# Designing a minibinder against a RimI-like acetylase

The target is a ribosomal protein S18 acetylase RimI-like enzyme from Sphingopyxis. The binding site lies on helices and loops near its N-terminus, and the binder is a 67-residue miniprotein with two helices.

Target sequence: MTTITLARDEDVGELTLFASTSFTHTFGHIYDPADLAAFLASWNPPERLRAQIADPAWAIALAHDDAGAITGFIKMGPIDFDLPEGQPLEDATELHQLYVGEAAKGKGIAVALTDWGIAWARERASILYLSVFTENPRAQAFYRRYGFVDVGRNAFRVGNHIDEDRIFRLDL

Starting binder: KKKKMTEKDREAIKKFFEFYMDAFKEVLNQLDKTKDEDKKERIIKFLEKQMKEILKLFFFFLFYYDV

All structures and binding effects described here are predictions, not measurements. Each variant is compared with the parent, the best design so far. Mutations are always in the binder, and target residues are identified as such.

## Variant 1

Problem: What does F24→V + Y65→H do to the starting design?

Solution: The variant ranks lower. V24, in the first helix, rests against target L17, which F24 only grazes. Near the C-terminus, however, H65 gives up the tyrosine's packing on target P33 and its hydrogen bond to the backbone of target A34. That loss may outweigh the gain.

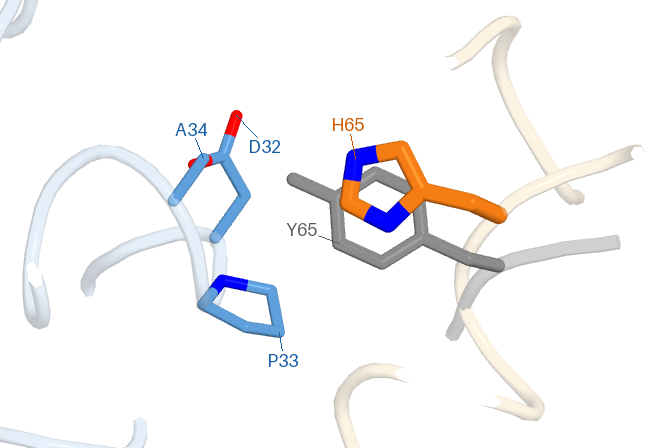
Y65→H beside target D32, P33 and A34, with the old side chain gray, the new one orange and target residues blue. Throughout, dashed lines are the polar contacts of just the one model drawn; the text goes by what most predictions agree on, which may be fewer bonds.

## Variant 2

Problem: How does I13→L + F19→W fare in the first helix?

Solution: It is expected to hurt binding. L13 trades target A34 for A37. The larger W19 reaches target P46 and hydrogen-bonds to the backbone of A41, but leaves L40. Neighboring binder contacts also shift, suggesting that the extra bulk disturbs the fit.

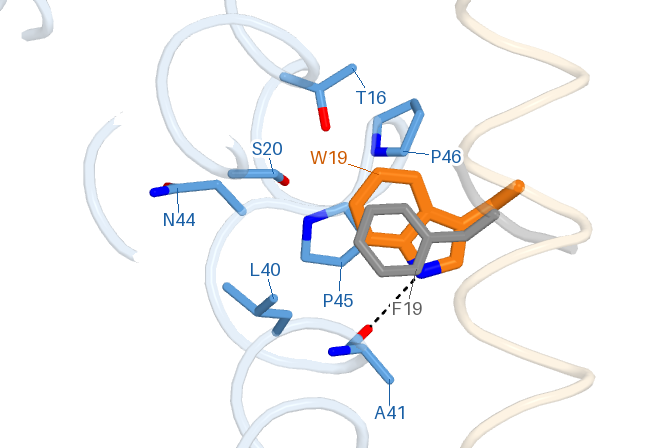
F19→W among target T16, L40, A41, P45 and P46.

## Variant 3

Problem: What follows from A12→I + A23→I + Y64→K?

Solution: The predicted effect is strongly negative. I12 moves from target A38 to A34, while I23 adds target G13 and P46 to the alanine's contacts with T16 and L17. K64 loses the tyrosine's hydrogen bond and packing with target D32, and forms no salt bridge instead. Crowding at 23 and the missing ring are both plausible causes.

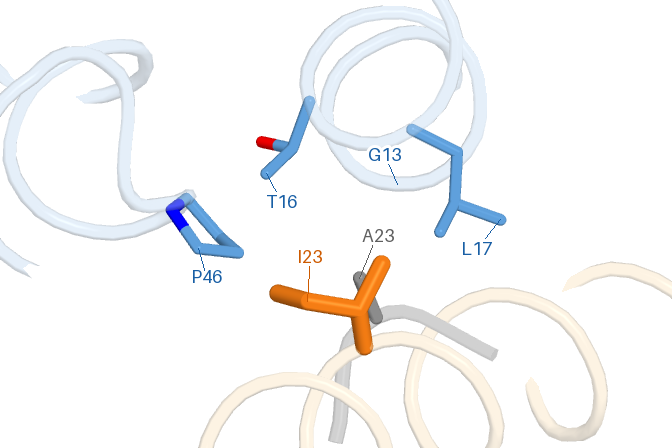
A23→I with target G13, T16, L17 and P46.

## Variant 4

Problem: How does the second helix respond to F46→Y + F60→Y?

Solution: This variant ranks far worse. Y46 hydrogen-bonds to the backbone of target F18 but stops packing on L17, whereas Y60 stays on target P33. Accommodating a hydroxyl at 46 may pull the ring off a useful hydrophobic contact.

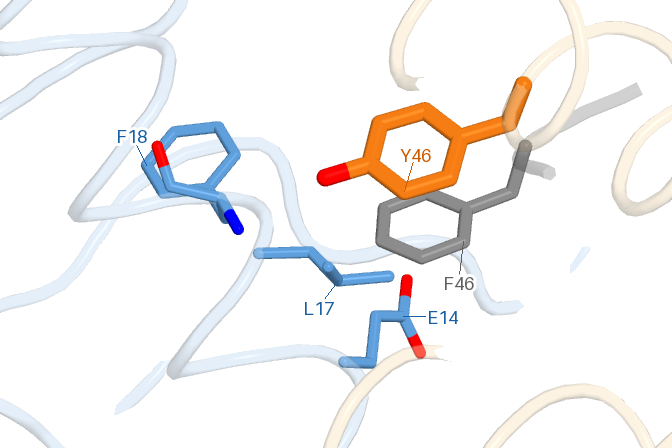
F46→Y beside target E14, L17 and F18.

## Variant 5

Problem: Where does K8→A + A12→F + F46→H rank?

Solution: Far below the parent. In the parent, K8 only brushes target N160, A12 sits against target A38, and F46 covers target E14 and L17. The variant cannot be placed reliably on the target, so its contacts offer no explanation.

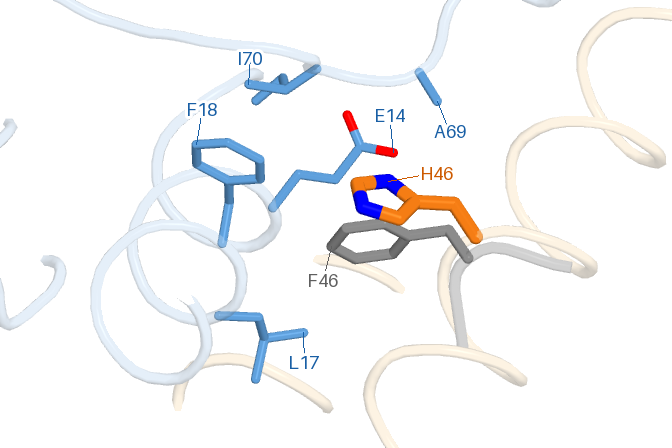
F46→H with target E14, L17, F18, A69 and I70.

## Variant 6

Problem: What comes of R42→G + F46→L + L47→M, all in the second helix?

Solution: They are expected to hurt considerably. Glycine removes the salt bridge to target E14 and nearly all contact with the target's A67–A69 loop, and it generally destabilizes helices. L46 keeps target E14 and L17 and adds F18, while M47 remains marginal. Position 42 is the likeliest culprit, though it is not isolated.

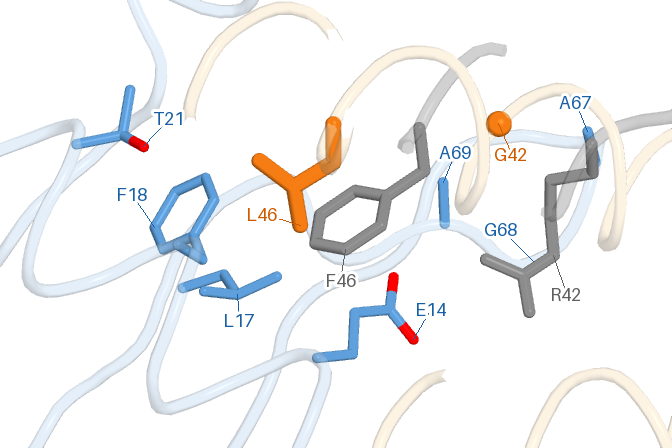
F46→L + R42→G near target E14, L17, F18 and A67–A69.

## Variant 7

Problem: How does R42→Y + E53→D + F60→Y compare with the parent?

Solution: It ranks worse. Y42 replaces the salt bridge to target E14 with a hydrogen bond and packing, and retains only A69 of the target loop. D53 and Y60 keep their respective target partners, T21 and P33. A neutral ring seems a poor substitute for arginine's charge and flexibility.

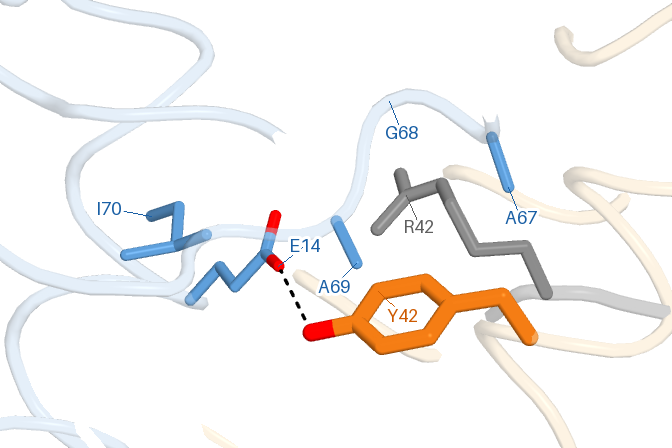
R42→Y beside target E14 and A67–I70.

## Variant 8

Problem: What is the effect of E26→H + F46→R, one mutation in each helix?

Solution: The variant ranks much lower. H26 exchanges a salt bridge to target R50 for a hydrogen bond and loses the bond to the target's G13 backbone. R46 leaves target L17 and pairs with E14, while binder R42 loses that pairing. The arginines apparently compete for the same carboxylate, at the expense of hydrophobic packing.

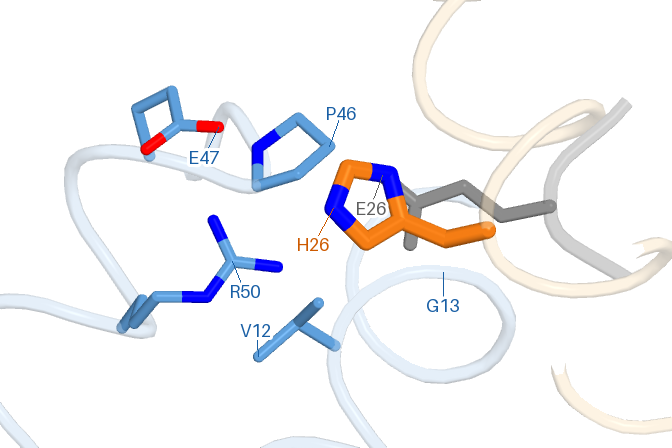
E26→H with target V12, G13, P46, E47 and R50.

## Variant 9

Problem: What does F19→L + L47→M change?

Solution: The ranking stays about level. L19 keeps target T16, A41 and P45 but not L40, and M47 loses the leucine's faint touch on target L17. Position 19 appears not to require an aromatic ring.

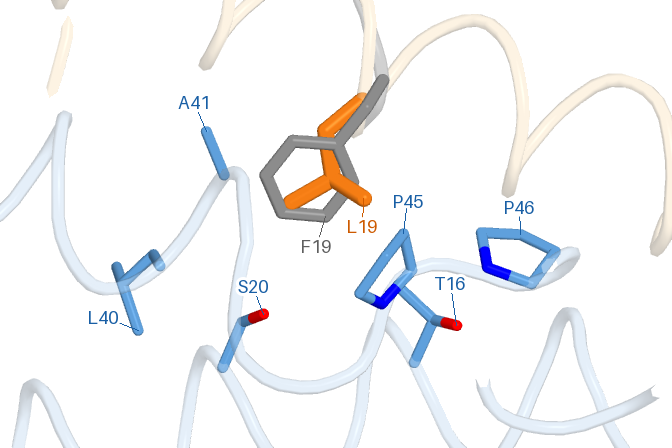
F19→L among target T16, L40, A41 and P45.

## Variant 10

Problem: How does A12→V + A23→H + R42→W perform?

Solution: A large negative effect is predicted. Both alanines lie directly against target helices in the parent, and R42 pairs with target E14. Larger side chains may not fit, but the modelled complex is too uncertain to show this.

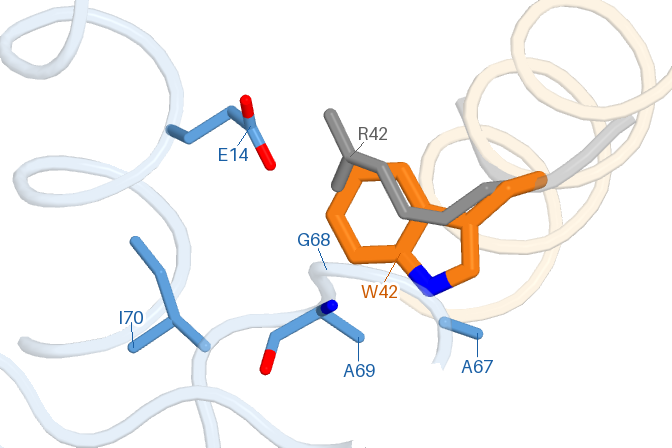
R42→W near target E14 and A67–I70, with the variant superimposed on the parent's pose.

## Variant 11

Problem: What happens with the neighboring swaps F19→Y + Y20→F?

Solution: The predicted effect is roughly neutral. Y19 keeps target A41 and P45 but loses T16 and L40. F20 stays on target L17 and shifts from S20 to T21. Binder R42 loses its salt bridge, so either that bond is dispensable here or new packing by binder I13, F16 and Q50 compensates.

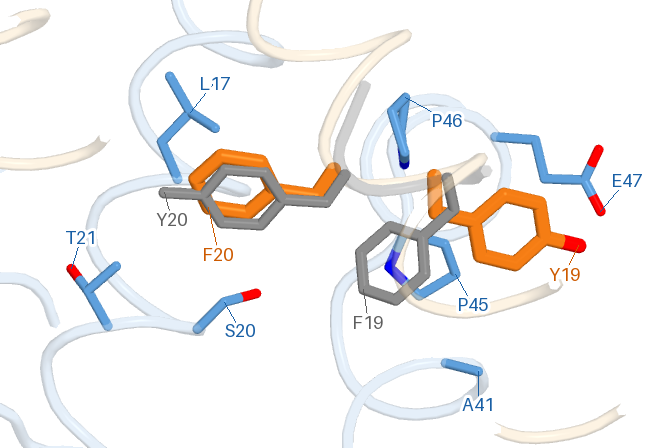
F19→Y + Y20→F near target L17, S20, T21, A41 and P45.

## Variant 12

Problem: How does the design take A23→E + R42→I?

Solution: It ranks far lower. The mutations put a charge where alanine meets target T16 and L17, and remove the charge facing target E14. Either could be costly, but no dependable binding arrangement emerges to confirm it.

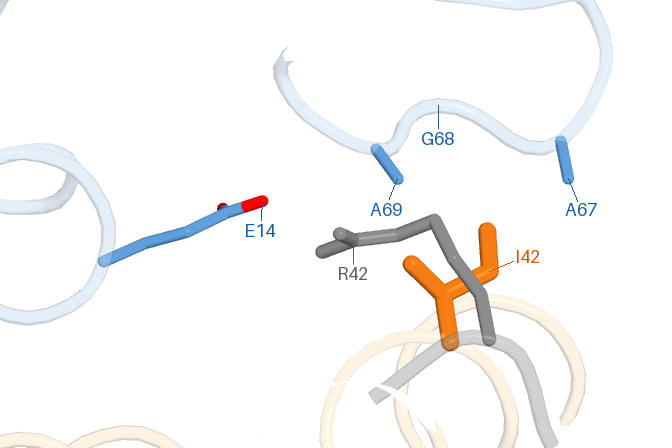
R42→I with target E14 and A67–A69.

## Variant 13

Problem: What results from shortening side chains with E26→D + R42→S?

Solution: Predicted binding suffers. D26 still pairs with target R50 but no longer reaches G13. S42 touches only target A67, losing E14, G68 and A69. Side-chain length probably matters at one or both positions.

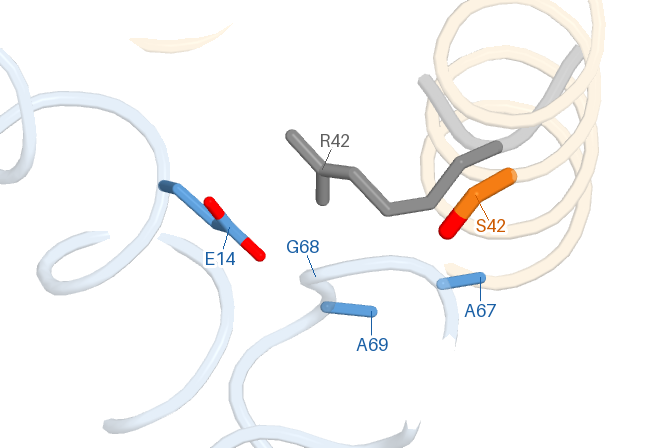
R42→S beside target E14 and A67–A69.

## Variant 14

Problem: Where does A23→L + Q50→Y leave the design?

Solution: It ranks much worse. L23 extends to target P46, and Y50 packs on target L17 and T21 without the glutamine's hydrogen bond to T21. Binder E26 and V27 lose their respective hydrogen bond to target G13 and contact with target E14, as they do with isoleucine at 23. Bulk there may wedge the helices apart.

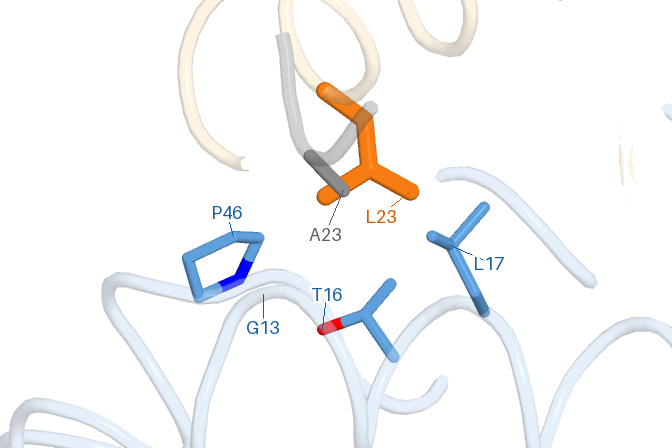
A23→L with target G13, T16, L17 and P46.

## Variant 15

Problem: What does F19→M + I44→T do?

Solution: The variant ranks far higher and becomes the parent. M19 keeps target T16 and P45, leaves L40 and A41, and gains P46. Its flexible, unbranched chain may fit against the prolines better than a ring or leucine does. Position 44 has no lasting target contact before or after, but threonine could act through the binder's fold, so the credit cannot be assigned.

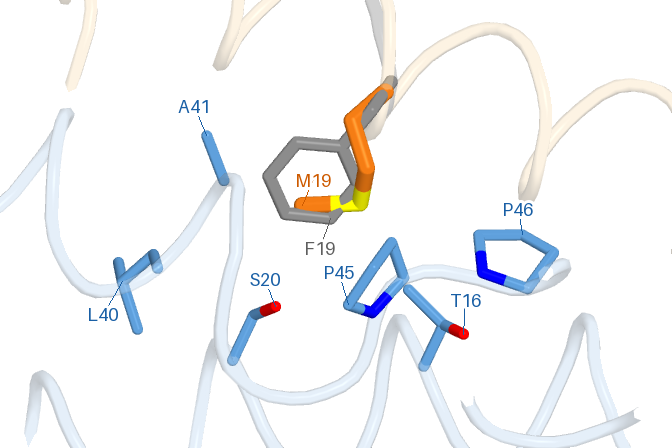
F19→M among target T16, L40, A41, P45 and P46.

## Variant 16

Problem: How does I13→V + F46→L affect the new parent?

Solution: The predicted effect is negative. V13 only skims target A34 and A37, whereas isoleucine packs against A34. L46 keeps target E14 but loses L17. Both smaller side chains probably leave hydrophobic surface less well covered.

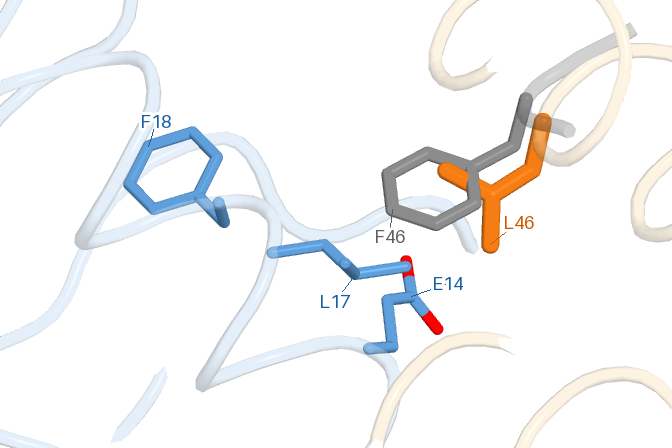
F46→L beside target E14, L17 and F18.

## Variant 17

Problem: What is the outcome of E18→D + D32→N + E53→F?

Solution: It ranks better, and these mutations are kept. Binder positions 18 and 32 stay out of regular contact with the target. F53 gives up the glutamate's packing and hydrogen bond with target H25 and lies across target T21 and T24. A ring may suit those threonine methyl groups, though the other mutations could contribute.

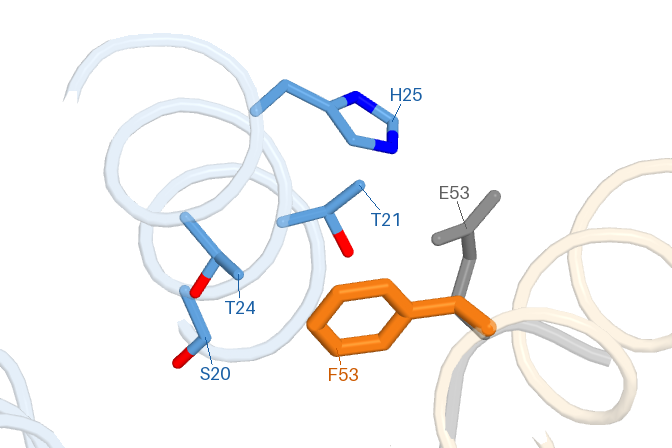
E53→F with target S20, T21, T24 and H25.

## What this target wants

Variant 17 is the best design overall. It carries E18→D + F19→M + D32→N + I44→T + E53→F, ranks far above the start, and has a confidently predicted interface.

Final binder: KKKKMTEKDREAIKKFFDMYMDAFKEVLNQLNKTKDEDKKERITKFLEKQMKFILKLFFFFLFYYDV

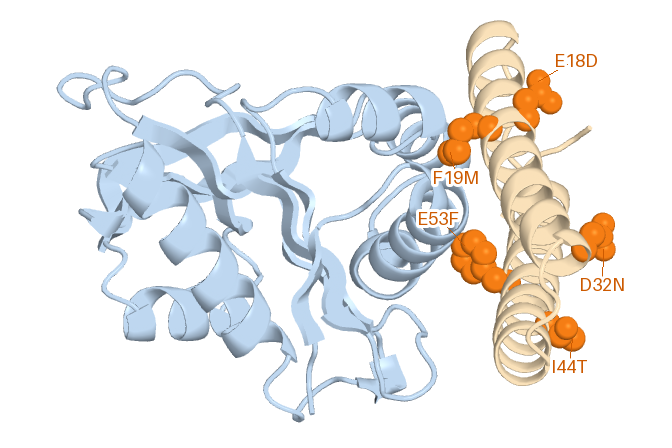
The final complex, with the target pale blue, the binder pale orange and side chains that differ from the start as orange spheres.

Because every variant combines mutations, preferences at single positions are inferences. The predictions favor hydrophobic packing around target T16 and L17, with a small alanine at binder position 23, phenylalanine at 46, and methionine at 19 reaching target P45 and P46. They also favor isoleucine at 13 against target A34 and A37, and phenylalanine at 53 over target T21 and T24.

Around this core, the preferred designs keep long polar side chains: binder R42 for target E14 and the adjacent loop, E26 for target R50 and G13, and Q50 for target T21. Binder Y64 and Y65 supply both rings and hydrogen bonds at target D32–A34.

The predictions argue against enlarging binder A12 or A23, replacing F46 or R42, and shortening E26. A new hydrogen bond or an extra contact is not in itself a sign of improvement, especially when existing packing is displaced.